Designing a minibinder against TFIID subunit 6

The starting design is a 63-residue minibinder that lays three helices against transcription initiation factor TFIID subunit 6. All structures and binding outcomes here come from computation, and none from experiment.

Target sequence: MRMVKALMDNPTLYLEKYLHEVIPAVMTCIVSRQLCLRPDVDNHWALRDFAARLIAQICKNFSTTTNNIQSRITKTFTKSWVDEKTPWTTRYGSIAGLAELGPDVIKTLILPRLQVEGERVRSVLEGPVVSNIDKIGADHVQSLLLVREAAPPPPPLQPPL

Starting design: SSSGISAEEFLIFAKEVLSEEFKKKFFKSDEAFDNFKKVLKRIYERYKKEGGFENPEIEKLLN

The two are predicted to dock like this:
Amino acid sequence: MRMVKALMDNPTLYLEKYLHEVIPAVMTCIVSRQLCLRPDVDNHWALRDFAARLIAQICKNFSTTTNNIQSRITKTFTKSWVDEKTPWTTRYGSIAGLAELGPDVIKTLILPRLQVEGERVRSVLEGPVVSNIDKIGADHVQSLLLVREAAPPPPPLQPPL
Amino acid sequence: SSSGISAEEFLIFAKEVLSEEFKKKFFKSDEAFDNFKKVLKRIYERYKKEGGFENPEIEKLLN
């Protein structure tokens, strides 16, 4: 059963009233350096994936050119991703969050940085021995980039004349 | 596929955002936390109404 769809399809949830509380909590689950009390046994990568899908649905349902919700969220992800000191957990969440926003965001904000991020991932996975935490993080980011790159939706056809 | 979120994924999310550590960090008042928890309850109740299976662990977190 898909709970994200239940959120979208239920007007009685009144989620708009609580967005100022919901959005920061969801964003924290995407980009926080550390999630879960037991990060060695709890799958915080799956939590970040869920939160990324949820934030994308919030943008789809509530973002407008007046409230700029999606623009503010994409700025947060981009700033978190491009900072060279950003840990792999935050890096993963930022890329996953951008990818869930759709093909235009992928094309505009992810693909231009794909080579640089790939080189950073490779330097960790193939370079001198580093912490296991960094190898695990880089491996998750690599898998994320391969999944998103390997199966992008085709571009829309040109409008008929 | 990536076309939705299972009850297990919802449980992982609910465990984090309803934890005492998360509550202290992100909710300024008991009212803000209770409002957020009500949203999670409504999502779960809708899921069950639409044919989702009861999940005792989710129900424990939400009550």

On the binder's first helix, F13 rests on target C29, L47 and F50, and E9 forms a salt bridge with target R53. On the second, F22 and F26 meet the target around T28. The third runs past target Y18, V22 and L15 toward the target's N-terminus. Edits always refer to binder positions, and each design is compared with the working design, the best so far.

The first design combines E21D+F26I in helix 2, where E21 grazes target L37 and F26 lies against target T28. Relative to the starting design, the pair is predicted to favor complex formation, and it becomes the working design. The pose shifts, D21 has no lasting contact, and I26 touches target A25 as well as T28. A smaller side chain may sit more easily over these small residues, though neither edit is tested alone.

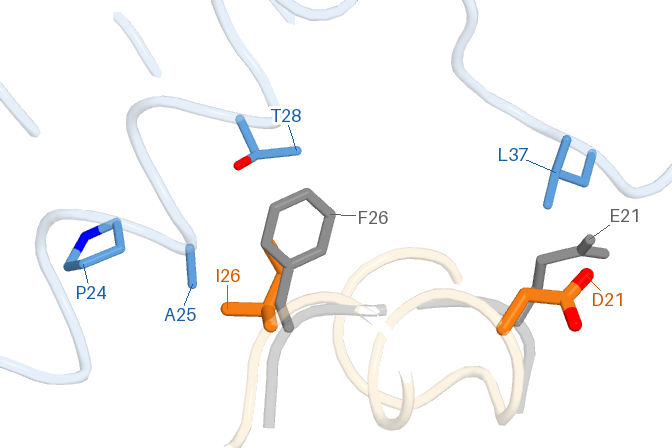
F26I and E21D near target A25, T28 and L37, with old side chains gray, new ones orange and target residues blue. Throughout, dashed lines are the polar contacts of just the one model drawn; a bond that most other predictions lack is treated as absent in the text.

In S1A+F22Y+R42L, the original S1 is free of the target, F22 covers target A25, T28 and C29, and R42 leans on target Y14. The variant's predicted binding falls below that of the working design. No reliable pose emerges. A hydroxyl at position 22 may suit that largely nonpolar patch poorly, but the other edits could also be responsible.

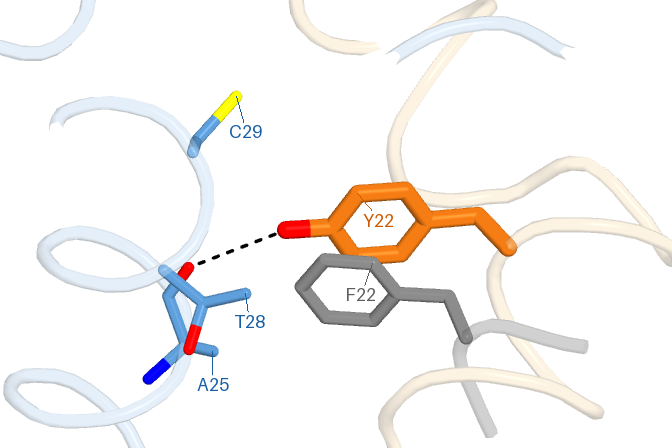
F22Y beside target A25, T28 and C29.

R46F replaces a helix 3 arginine that only brushes target N10. The result is a large loss of predicted affinity. The model cannot place the binder with confidence, and so light an original contact does not explain why.

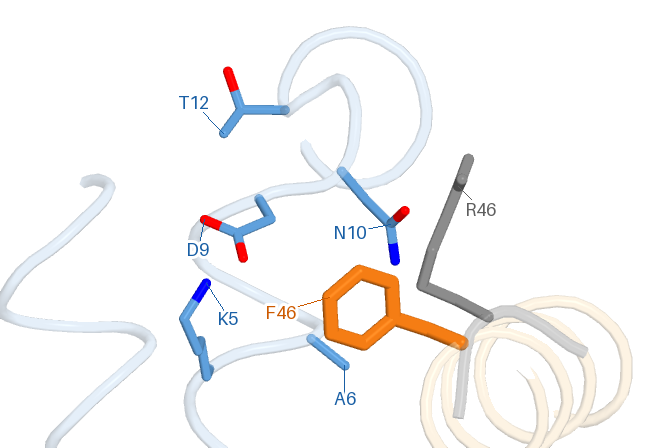
R46F near target D9, N10 and T12.

E16Q removes the charge from a helix 1 residue lying against target L47. Carrying it, the binder is expected to bind far worse than the working design. Its position on the target becomes uncertain. Glutamine is nearly the size of glutamate, so the carboxylate itself probably matters.

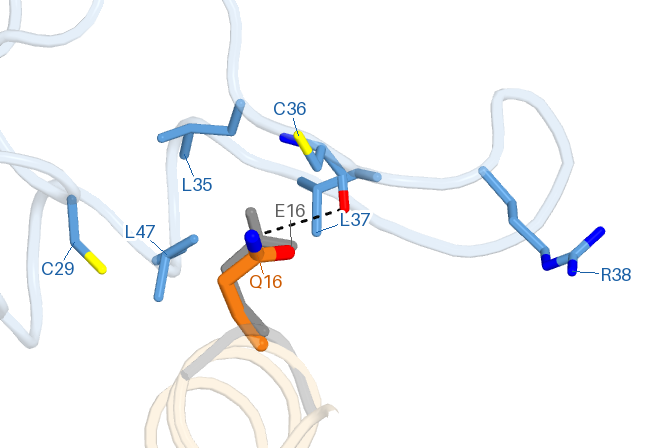
E16Q near target C36, R38 and L47.

E16R+N35F+I43Q changes the same glutamate, along with N35, which touches target Y18, and I43, which now has no stable contact. Relative to the working design, the set is predicted to strongly disfavor complex formation. No dependable pose is found. This fits a preference for an acid at position 16, without isolating it.

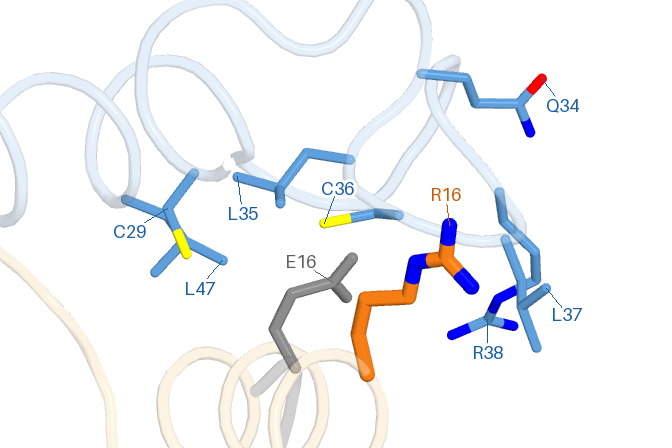
E16R near target C36, R38 and L47.

Y47F removes the hydroxyl from a helix 3 tyrosine that makes no steady contact in the working design. The variant's modelled binding is far weaker. Its placement is unresolved, and target contacts offer no explanation. The hydroxyl might instead support the binder's own fold.

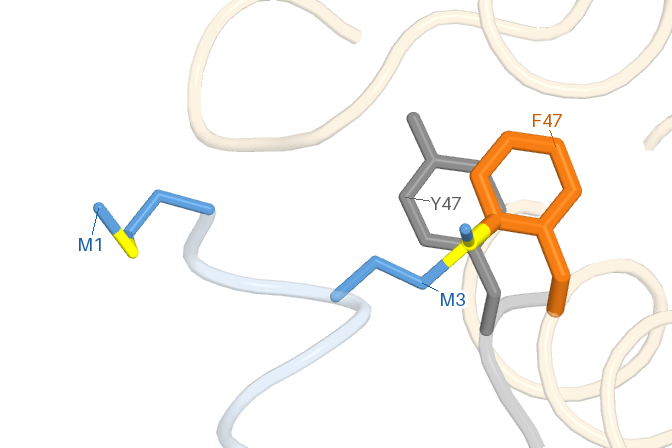
Y47F near target M1 and M3.

In E9R+A32V+E50R, the original E9 skims target F50, A32 sits against target E21, and E50 does not engage the target. Predicted affinity drops sharply. There is no convincing pose to inspect. Valine could crowd the close approach at position 32, or the two charge reversals could be unfavorable.

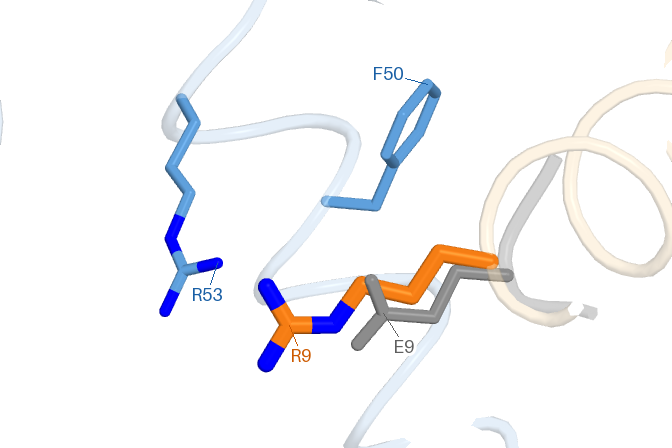
E9R near target F50 and R53, with the variant laid onto the earlier pose.

S6Q+E9V alters a loop serine with no regular target contact and the glutamate at the edge of target F50. With these edits, the binder is predicted to bind much worse than the working design. It finds no well-defined position. Both designs that replace E9 fare badly, hinting at a role for the acid, but each includes other edits.

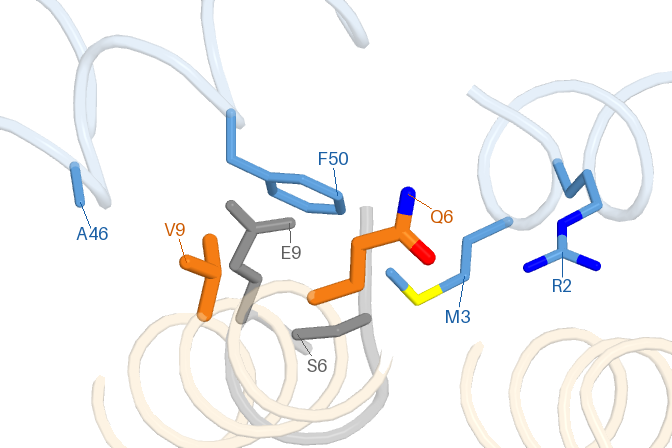
E9V and S6Q near target M3, A46 and F50.

F27L+Y47F shrinks a loop phenylalanine that lightly touches target E21 and A25, and again edits the tyrosine that lacks a steady contact. The pair is computed to weigh heavily against complex formation. The pose is again uncertain. Since Y47F alone gives a large loss, little can be inferred about F27L.

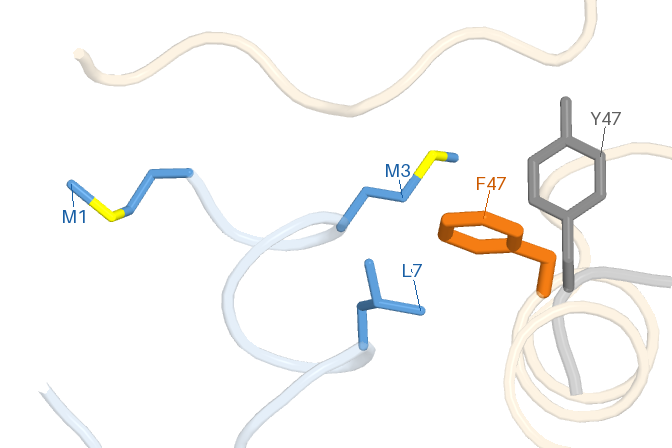
Y47F near target M1, M3 and L7.

F10I+F13V+Y44I replaces three aromatic residues. F10 rests on target F50, F13 fits among target C29, L47, F50 and L54, and Y44 has no persistent target contact. The variant's predicted binding falls far short of the working design's. No trustworthy complex is modelled. The smaller, branched side chains probably leave the hydrophobic patch underfilled and may also weaken the binder's helices.

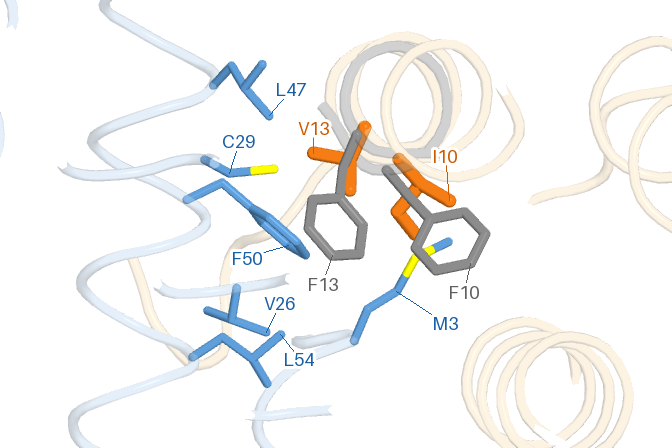
F13V and F10I near target C29, L47, F50 and L54, with the variant laid onto the earlier pose.

V17L enlarges a helix 1 residue that just reaches target C29. This brings a large predicted loss of affinity. The binder has no clear pose, perhaps because the longer side chain disturbs the packing of nearby F13 and F22.

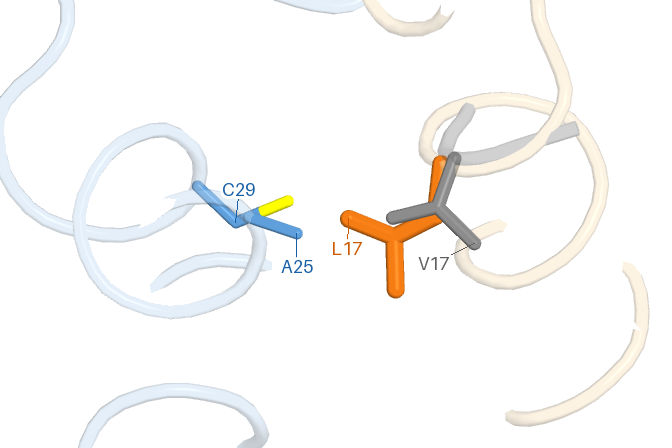
V17L near target A25 and C29, with the variant laid onto the earlier pose.

A7S adds a hydroxyl to a helix 1 residue that stays clear of the target. Carrying it, the binder is expected to bind about as well as the working design, which is retained. S7 also makes no steady contact, which probably explains the tolerance.

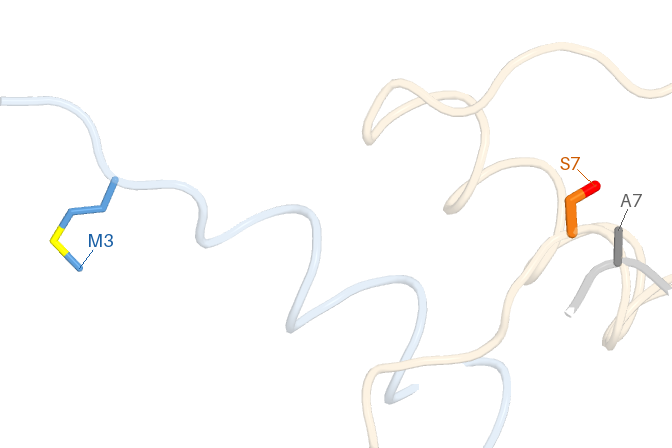
A7S near target M3.

N35S+R46F+E50K falls entirely in helix 3, where N35 touches target Y18, R46 brushes target N10, and E50 is unengaged. Relative to the working design, the set is predicted to strongly favor complex formation, and all three edits are carried forward. The pose shifts. S35 still meets target Y18, F46 lies against Q158 and P159 in the target's proline-rich tail, and K50 makes no stable contact. Aromatic rings pack well on proline, but R46F alone gave a large predicted loss. Any benefit from the ring therefore seems to depend on the accompanying edits, perhaps because the smaller serine lets the helix settle differently.

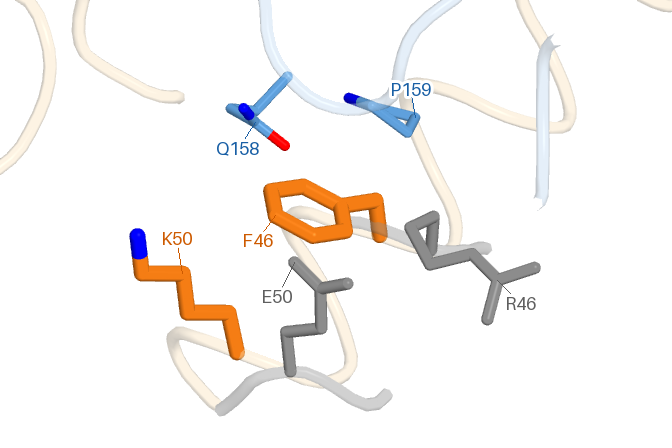
R46F and E50K near target Q158 and P159, with the old binder laid onto the new pose.

In S3G+K28D+F46H, the original S3 grazes target P155, K28 forms a backbone hydrogen bond to target E21, and F46 rests on target Q158 and P159. The variant's modelled binding is far below that of the new working design. No pose can be assigned with confidence. Aspartate may be repelled by target E21, and histidine offers the tail a less hydrophobic ring, but these effects cannot be separated.

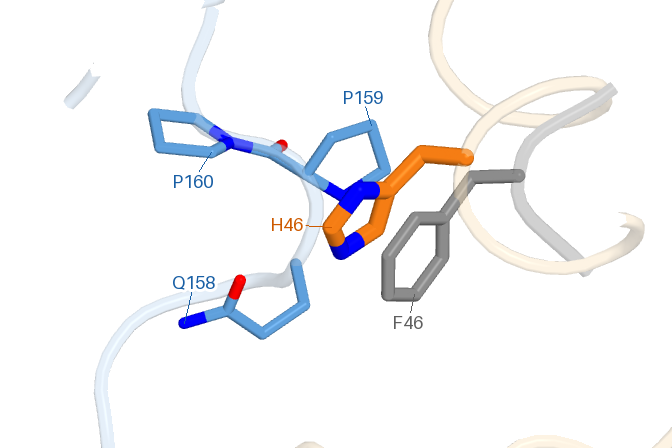
F46H near target Q158, P159 and P160, with the variant laid onto the earlier pose.

K38R+F46Q changes a lysine with no steady target contact and the ring lying on target Q158 and P159. Predicted affinity falls steeply. The binding position is left undetermined. Both designs that put a polar residue in place of F46 lose ground, suggesting that the ring helps in this background, although neither tests it alone.

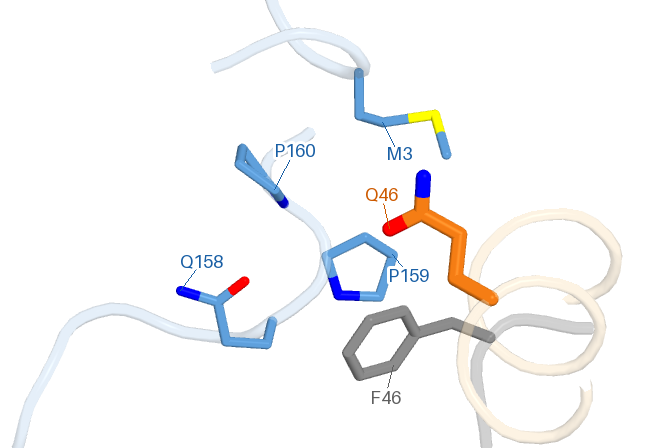
F46Q near target Q158, P159 and P160, with the variant laid onto the earlier pose.

I26H edits the helix 2 residue that covers target A25 and T28. Carrying it, the binder is predicted to bind better than the working design, and the edit is kept. H26 touches the same residues, but the pose shifts: binder S35 gains a hydrogen bond to the backbone of target L15, while binder I5 loses contact with target R53. Histidine may suit the partly polar surface at T28, or the gain may come from the repositioning.

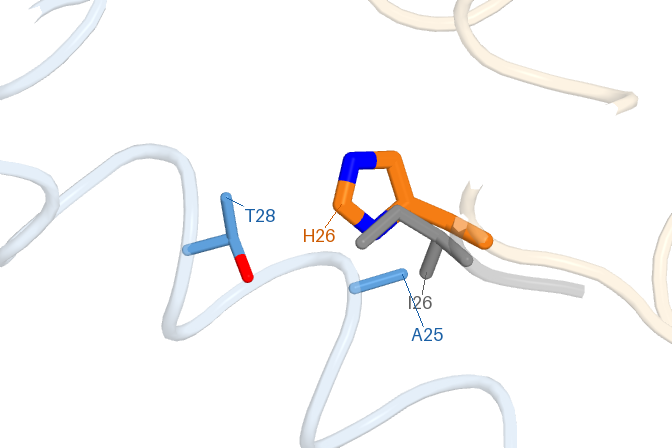
I26H beside target A25 and T28.

This last design is the best overall. It differs from the start by E21D+F26H+N35S+R46F+E50K, has a confidently modelled interface, and is predicted to bind far better.

Final design: SSSGISAEEFLIFAKEVLSEDFKKKHFKSDEAFDSFKKVLKRIYEFYKKKGGFENPEIEKLLN

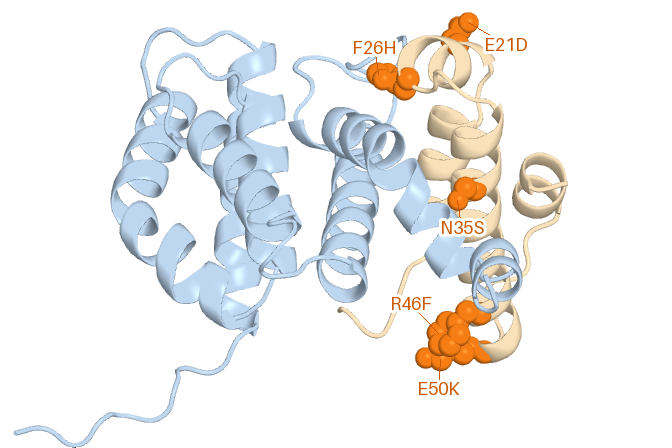
The final complex, with the target pale blue, the binder pale orange and the side chains that differ from the start as orange spheres.

The predictions favor a hydrophobic center built on large aromatic side chains. Binder F13 fills the patch formed by target C29, L47, F50, A51 and L54, flanked by binder I5 and F10 on target F50 and binder I12 on target L47. Binder F22, F27 and F36 cover the adjoining surface around target V22, A25 and V26, and binder V39 rests on target L15.

At the margins, the predictions favor small or polar residues: histidine at binder position 26, alanine and serine at 32 and 35 beside target Y18, and the loop at 28 and 29 hydrogen bonding to target E21. Phenylalanine at 46 is favored only alongside N35S+E50K, and its tail contact is not among those of the final interface. Binder E9 ends up near the like-charged target D49, yet neither design replacing it improves.

The predictions argue against removing the acid at 16, enlarging V17 or dropping the hydroxyl of Y47, each of which is costly on its own. With less certainty, they also argue against shrinking F10 and F13, adding a hydroxyl at 22 or placing an acid at 28, next to target E21.